# Substitutions in an antibody Fv against a Vibrio DUF3319 protein

The target is a DUF3319 domain-containing protein from a Vibrio bacterium, possibly just one domain of that protein.

Target sequence: MPILCSVGRKRESSGSPQAENFNGYALKNDTGEANTWYCFFNGRLIKGSKIAIQKHIEAYIIAKQKAEQQRK

Starting antibody Fv: VH: EVQLLESGGGLVQPGGSLRLSCAASGFTFSKHDMAWVRQAPGKGLEWVSRIDFFNGSTHYADSVKGRFTISRDNSKNTLYLQMNSLRAEDTAVYYCAGWTPPDYYGGLIFQDRYLAHWGQGTLVTVSS VL: DIQMTQSPSSLSASVGDRVTITCRASQSVSSFLAWYQQKPGKAPKLLIYKASSLHTGVPSRFSGSGSGTEFSLTISGLQPDDFATYYCQQSKSNPWTFGQGTKVEIK

The site on the target spans strand residues Y38, F40 and R44 through G48, helix residues A52, I53 and H56, and loop residues D30, T31, T36, N42 and G43. Numbering is sequential along each chain, with no antibody scheme applied.

Every structure and effect here is computed by a prediction model, not measured. Each variant is made from, and compared with, the best design so far, called the incumbent.

## 1. What do heavy-chain F53→D and N55→Y do?

Predicted binding is unchanged, and the starting design stays. In CDR-H2, F53 rests against target K47, whereas aspartate finds no lasting partner. N55 only grazes the target, while tyrosine lies against target N35 and T36 and hydrogen-bonds to the N35 backbone. Heavy-chain F54 loses touch with T36, so gains and losses may cancel.

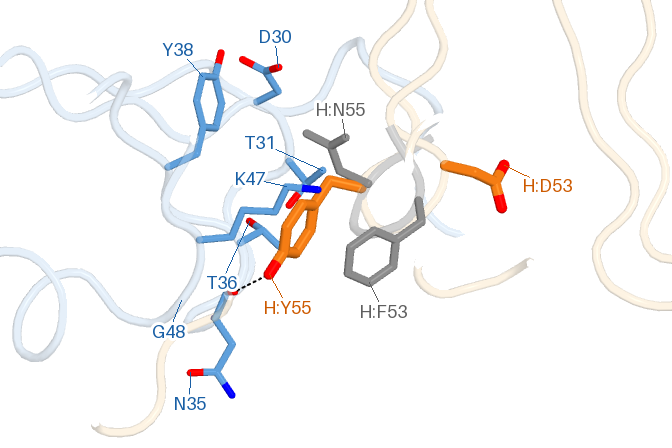
Heavy-chain N55→Y and F53→D near target N35, T36 and K47, with old side chains gray, new ones orange and target residues blue. In every panel, a dashed line is a polar contact in that particular model; the discussion ignores those that don't recur across predictions.

## 2. How does a variant with heavy-chain S57→G and R113→Y and light-chain S91→Y fare?

It ranks level with the incumbent and is set aside. Glycine gives up the serine's hydrogen bond to target D30. In CDR-H3, tyrosine covers target F40 and L45 as arginine does, suggesting that this contact needs no positive charge. Light-chain position 91 trades a faint contact with F40 for one with target G43, and light-chain W96 now meets F40.

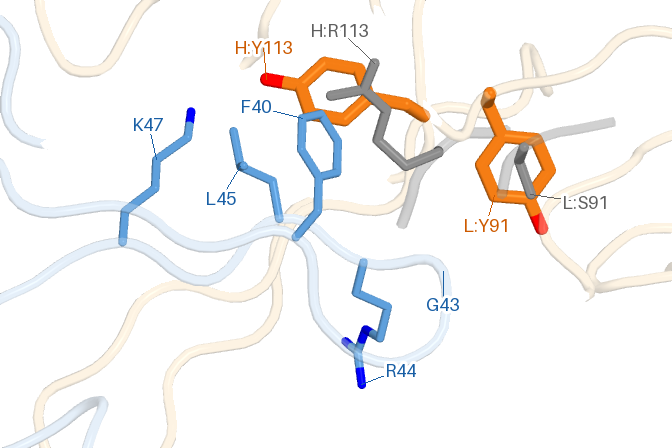
Heavy-chain R113→Y and light-chain S91→Y near target F40, G43 and L45.

## 3. What follows from heavy-chain L108→S?

The modelled interface deteriorates sharply, and leucine stays. From CDR-H3, L108 nestles among target I46, A52, I53 and H56, a largely nonpolar patch between strand and helix. With serine, the model cannot place the antibody reliably. This lone substitution shows that the position matters, probably because a small polar side chain leaves the patch unfilled.

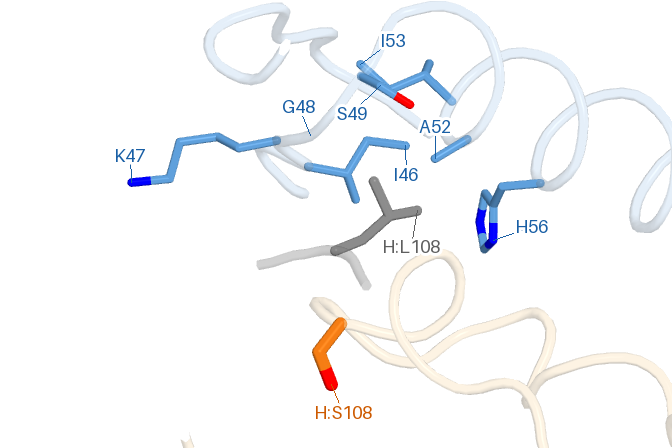
Heavy-chain L108→S beside target I46, A52, I53 and H56.

## 4. What happens with heavy-chain L108→N and light-chain K92→F?

The variant ranks far worse and is dropped. Its docking is too uncertain to assign new contacts. Asparagine is close to leucine in size but would bring a polar amide to the nonpolar patch. K92, in CDR-L3, only brushes target F40, so the leucine's loss is the likelier cause.

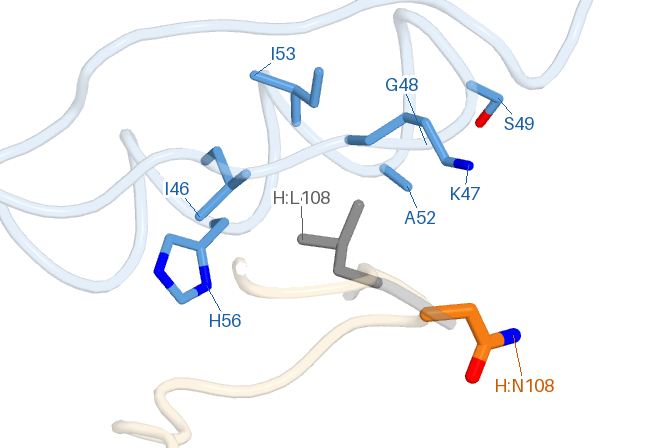
Heavy-chain L108→N beside target I46, A52, I53 and H56.

## 5. How do heavy-chain D103→Y, L108→M and Q111→V affect the design?

Predicted binding is greatly reduced, and the incumbent holds. No dependable arrangement emerges. These CDR-H3 substitutions remove the D103 salt bridge to target R44, swap leucine for a more flexible side chain, and alter a residue whose backbone hydrogen-bonds to that of target L45. Their separate costs are unknown.

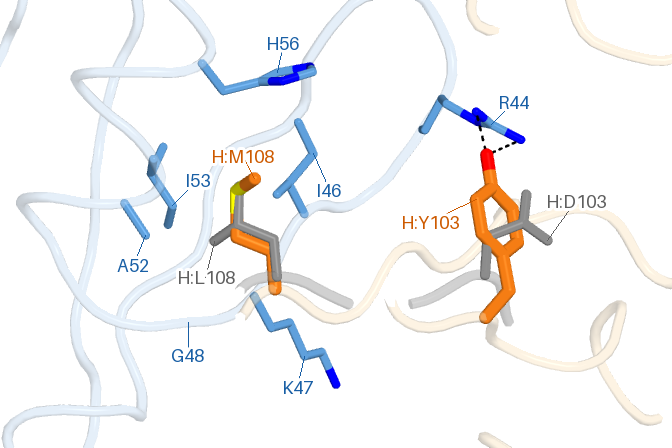
Heavy-chain L108→M and D103→Y near target R44, I46, I53 and H56.

## 6. What comes of heavy-chain F53→D with light-chain F32→Y?

The ranking hardly moves, so neither is kept. This time aspartate turns the contact with target K47 into a salt bridge. In CDR-L1, tyrosine preserves the ring's contact with target N42 and G43 and adds a hydrogen bond to the N42 backbone. Heavy-chain L108 loses contact with target I46, which may offset the new bonds.

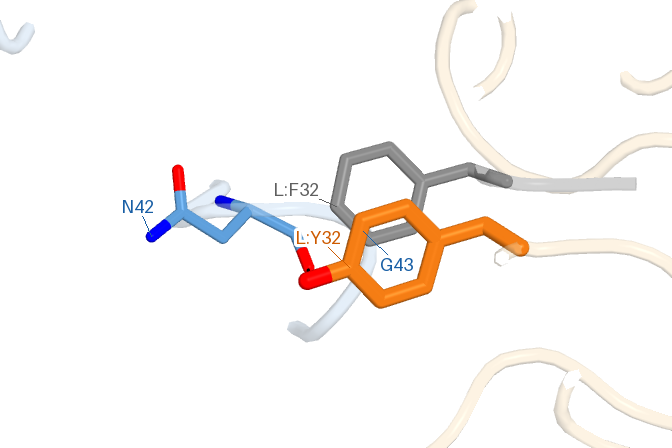
Light-chain F32→Y beside target N42 and G43.

## 7. What does light-chain S93→F do?

Predicted binding is essentially unchanged, and serine stays. Neither side chain at this CDR-L3 position touches the target consistently, so the added ring apparently has nothing to cover.

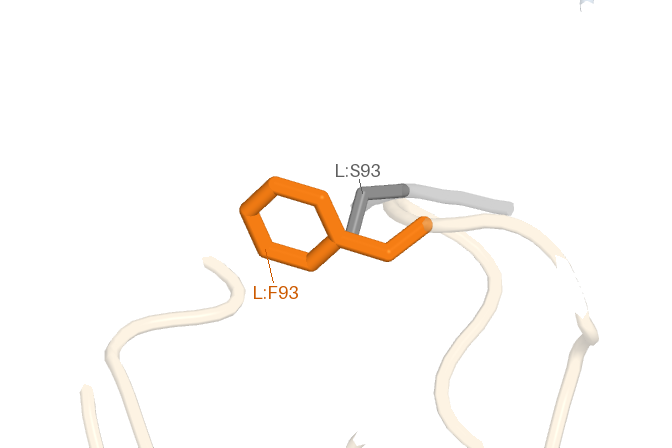
Light-chain S93→F, with the old binder laid onto the new pose and no target residue near enough to draw.

## 8. How does heavy-chain L108→F with light-chain F32→Q compare?

It ranks much worse and is discarded. The model settles on no trustworthy complex. Phenylalanine is hydrophobic, but its broad ring may not fit the space leucine occupies. Glutamine also removes the ring lying against target N42 and G43, so either substitution could contribute.

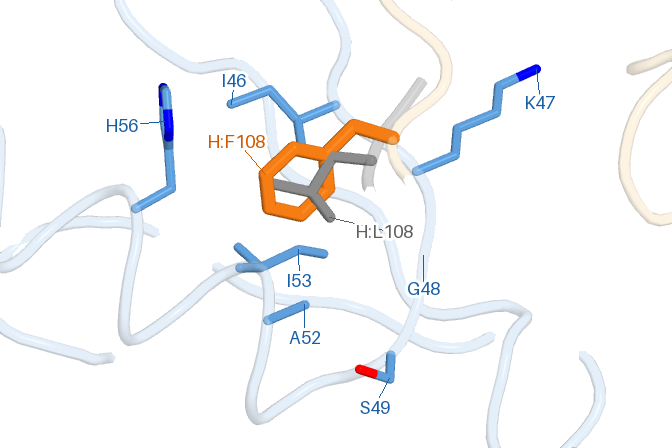
Heavy-chain L108→F beside target I46, A52, I53 and H56.

## 9. What results from heavy-chain G106→D and L108→P with light-chain S93→N?

The modelled interface deteriorates severely, leaving the incumbent in place. The antibody's position becomes uncertain. G106 only skims target A52, and S93 has no regular partner. Proline removes leucine's reach, and both gaining a proline and losing a glycine restrict the backbone, which could distort CDR-H3.

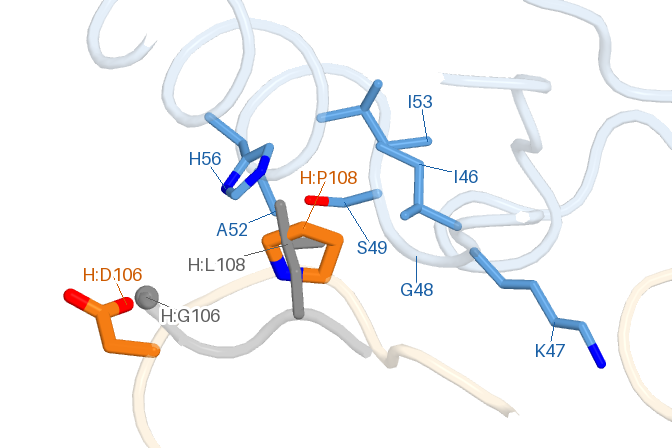
Heavy-chain L108→P and G106→D near target I46, A52, I53 and H56.

## 10. What is the effect of heavy-chain F54→N?

Predicted binding is improved, and this variant becomes the incumbent. In CDR-H2, phenylalanine lies against target T36, Y38 and K47. Asparagine instead hydrogen-bonds to K47, and heavy-chain D52 gains a salt bridge to the same lysine. A small polar group seems to suit the lysine's charged tip better than a bulky ring does.

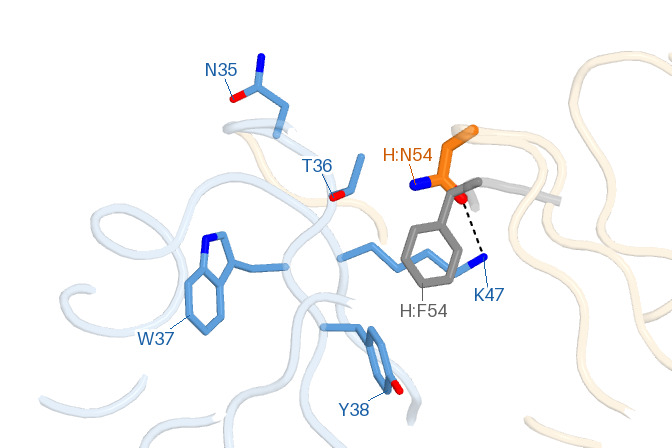
Heavy-chain F54→N near target T36, Y38 and K47.

## 11. Where do heavy-chain N55→V and Y105→G leave the design?

It ranks about the same, and neither substitution is carried forward. Valine touches target T36 as asparagine does, while glycine gives up the CDR-H3 tyrosine's contact with target H56. That contact appears dispensable, although the antibody also shifts on the target, which blurs the comparison.

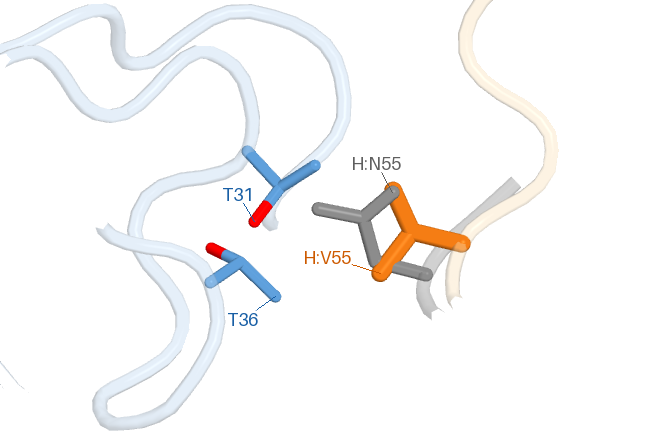
Heavy-chain N55→V near target T31 and T36.

## 12. What do heavy-chain D33→I, L108→N and D112→Y do together?

Predicted binding is heavily reduced, and the variant is dropped. No reliable docking remains to inspect. D33 in CDR-H1 forms a salt bridge with target K47, and D112 in CDR-H3 forms one with target R44. Neutral replacements can make neither, and asparagine again displaces the leucine, so the cause cannot be narrowed down.

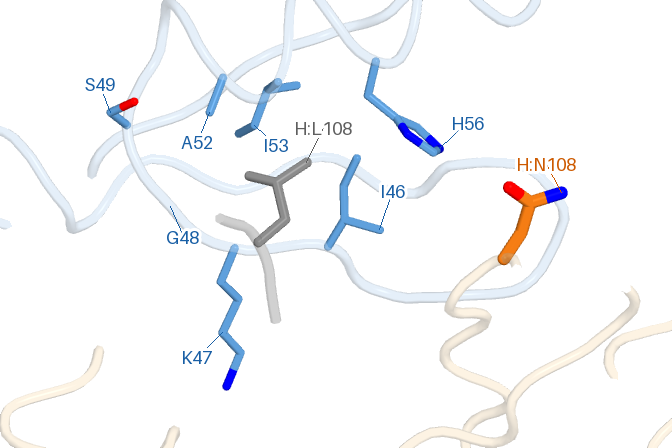
Heavy-chain L108→N laid onto the earlier design's pose, near target I46, A52, I53 and H56.

## 13. How does the design respond to heavy-chain L108→W, I109→V and F110→T?

The modelled interface deteriorates greatly, so the incumbent stands. The model cannot locate the antibody with confidence. Tryptophan may crowd the leucine's patch, and threonine cannot match the ring of F110 across target R44, I46 and H56. Valine could in principle keep the backbone hydrogen bond from I109 to target K47, but its effect is not isolated.

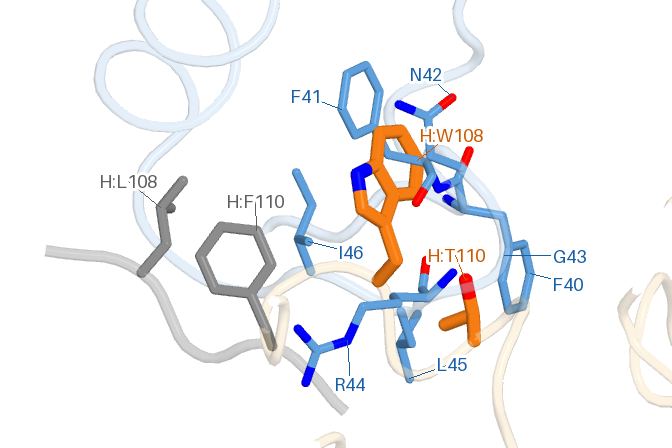
Heavy-chain L108→W and F110→T laid onto the earlier design's pose, near target R44, L45 and I46.

## 14. What happens with heavy-chain L108→I and light-chain F32→I?

The variant ranks worse and is not kept. Isoleucine at 108 reaches the same target residues as leucine, suggesting that a similar aliphatic shape can preserve the docking. Light-chain I32 touches target F40 and G43 instead of N42 and G43. Heavy-chain N55 picks up target T31, but heavy-chain D52 loses its salt bridge to target K47. Either substitution could be responsible.

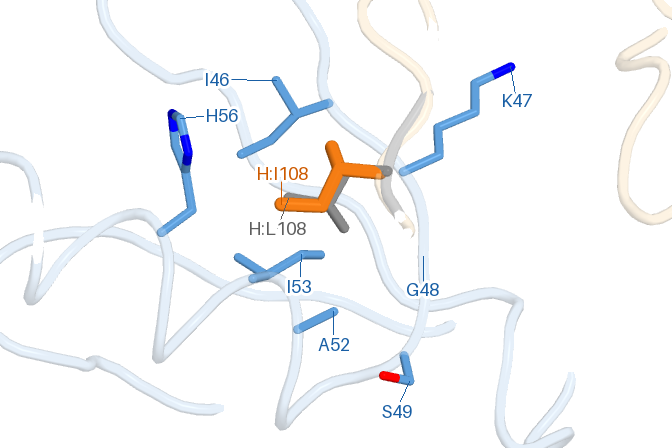
Heavy-chain L108→I beside target I46, A52, I53 and H56.

## 15. What comes of heavy-chain F53→W and R113→Q?

The modelled interface improves, and both pass into the new incumbent. Position 53 only grazes target K47 with either ring. Glutamine keeps the arginine's contact with target F40 but not L45, and heavy-chain S57 regains its hydrogen bond to target D30. Shedding positive charge near target R44 and K47 might help, but the tyrosine-bearing variant 2 shows no such gain, and the contacts offer no clear explanation.

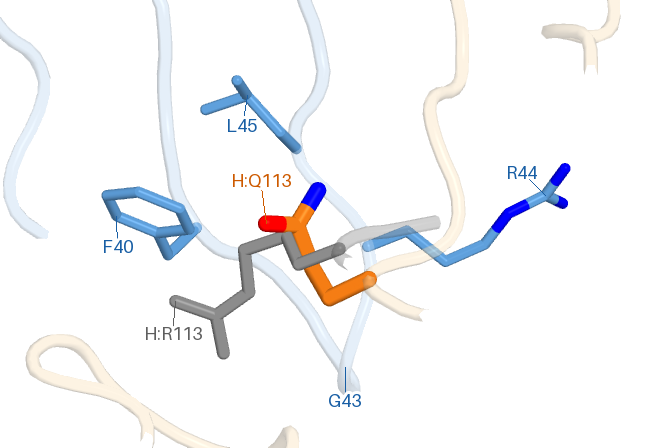
Heavy-chain R113→Q near target F40, G43, R44 and L45.

## 16. How do heavy-chain D52→Q, W99→L and Q113→N fare?

The variant ranks better and takes over as incumbent. In CDR-H2, Q52 exchanges the salt bridge to target K47 for close contact with target L45 and K47. N113 leaves target F40 and hydrogen-bonds to the backbone of target G43. Position 99 has no steady contact before or after.

Heavy-chain H59, I109 and Q111 also gain side contacts with target F40, K47 and L45, respectively. A snugger fit along the strand may outweigh the lost charge pair, though no substitution can be credited alone.

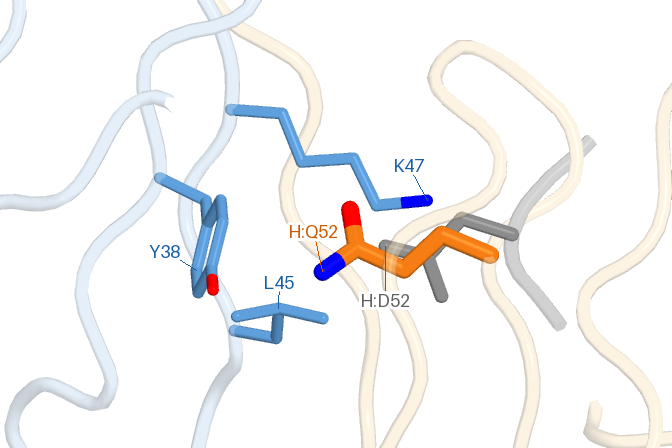
Heavy-chain D52→Q near target Y38, L45 and K47.

## 17. What follows from heavy-chain N55→D and D112→P?

Predicted binding is sharply reduced, and both are rejected. N55 rests on target T36 and hydrogen-bonds to its backbone, whereas aspartate merely brushes target K47. Proline retains little of D112's contact with target R44.

The antibody shifts, bringing light-chain F32 against R44. Heavy-chain D33 loses its salt bridge to K47, Q52 its contact with K47, and S57 its hydrogen bond to target D30. Aspartate lacks the amide's hydrogen-bond donor and proline may bend CDR-H3, so either could trigger the shift.

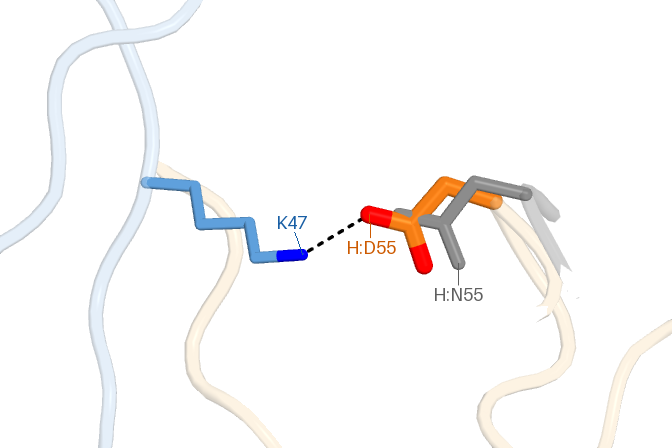
Heavy-chain N55→D near target K47, with the old binder laid onto the new pose.

## 18. What is the effect of heavy-chain D33→L and I109→E with light-chain F32→Y?

The modelled interface deteriorates, and the incumbent stays. Leucine forfeits the salt bridge to target K47 and only skims target L45. Glutamate keeps isoleucine's backbone hydrogen bond and contact with K47. Light-chain Y32 again bonds to the backbone of target N42, and also reaches target R44.

Heavy-chain Q52 and N54 lose their hold on K47, while W53 settles against L45 and K47 and S57 hydrogen-bonds to target Y38. The lost polar partners of K47 plausibly outweigh these gains.

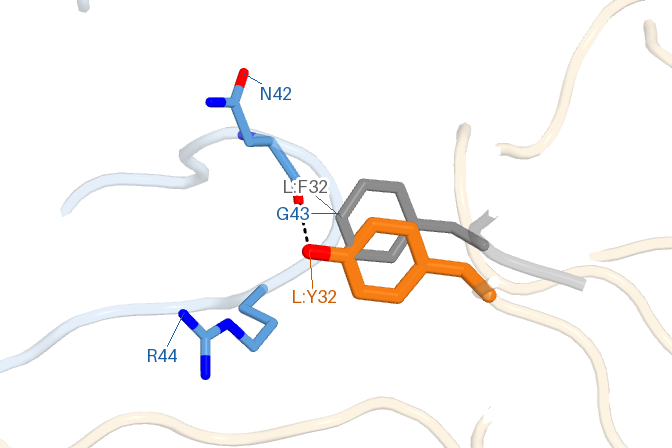
Light-chain F32→Y near target N42, G43 and R44.

## The best design and what the target wants

Variant 16 is the best overall, ranking far better than the start, with a confidently predicted interface. It carries heavy-chain D52→Q, F53→W, F54→N, W99→L and R113→N.

Final sequence: VH: EVQLLESGGGLVQPGGSLRLSCAASGFTFSKHDMAWVRQAPGKGLEWVSRIQWNNGSTHYADSVKGRFTISRDNSKNTLYLQMNSLRAEDTAVYYCAGLTPPDYYGGLIFQDNYLAHWGQGTLVTVSS VL: DIQMTQSPSSLSASVGDRVTITCRASQSVSSFLAWYQQKPGKAPKLLIYKASSLHTGVPSRFSGSGSGTEFSLTISGLQPDDFATYYCQQSKSNPWTFGQGTKVEIK

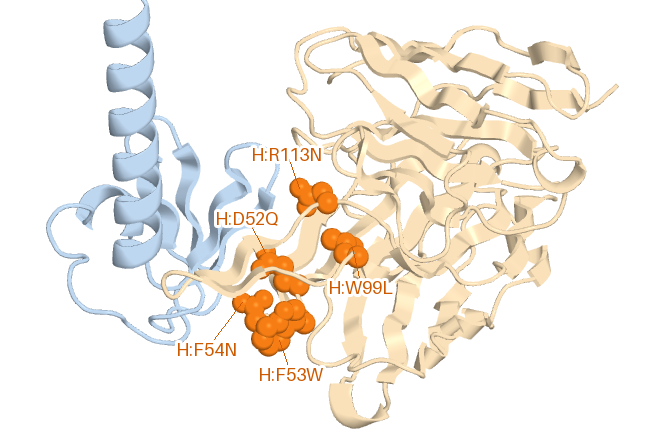
The whole final complex, with the target pale blue, the binder pale orange and side chains that differ from the start as orange spheres.

The predictions favor leucine at heavy-chain 108, filling the patch formed by target I46, A52, I53 and H56. Every variant replacing it ranks worse, though only serine is tested alone. Beside it, heavy-chain I109 and Q111 pair their backbones with target K47 and L45, and F110 supplies a ring across target R44, I46 and H56.

Around target K47, the predictions favor polar partners on the heavy chain: an acid at 33, a small amide at 54 and, within a group of substitutions, glutamine at 52. Heavy-chain N55, S57 and N113 add hydrogen bonds to target T36, D30 and G43. Heavy-chain H59 covers target Y38 and F40, D112 lies against target R44, and light-chain F32 offers a ring to target N42 and G43.

The predictions argue against small, polar or bulky replacements at heavy-chain 108 and, less certainly, against proline in this stretch of CDR-H3 or removing the acid at heavy-chain 33. Extra bulk at light-chain 93, away from the target, brings no predicted gain.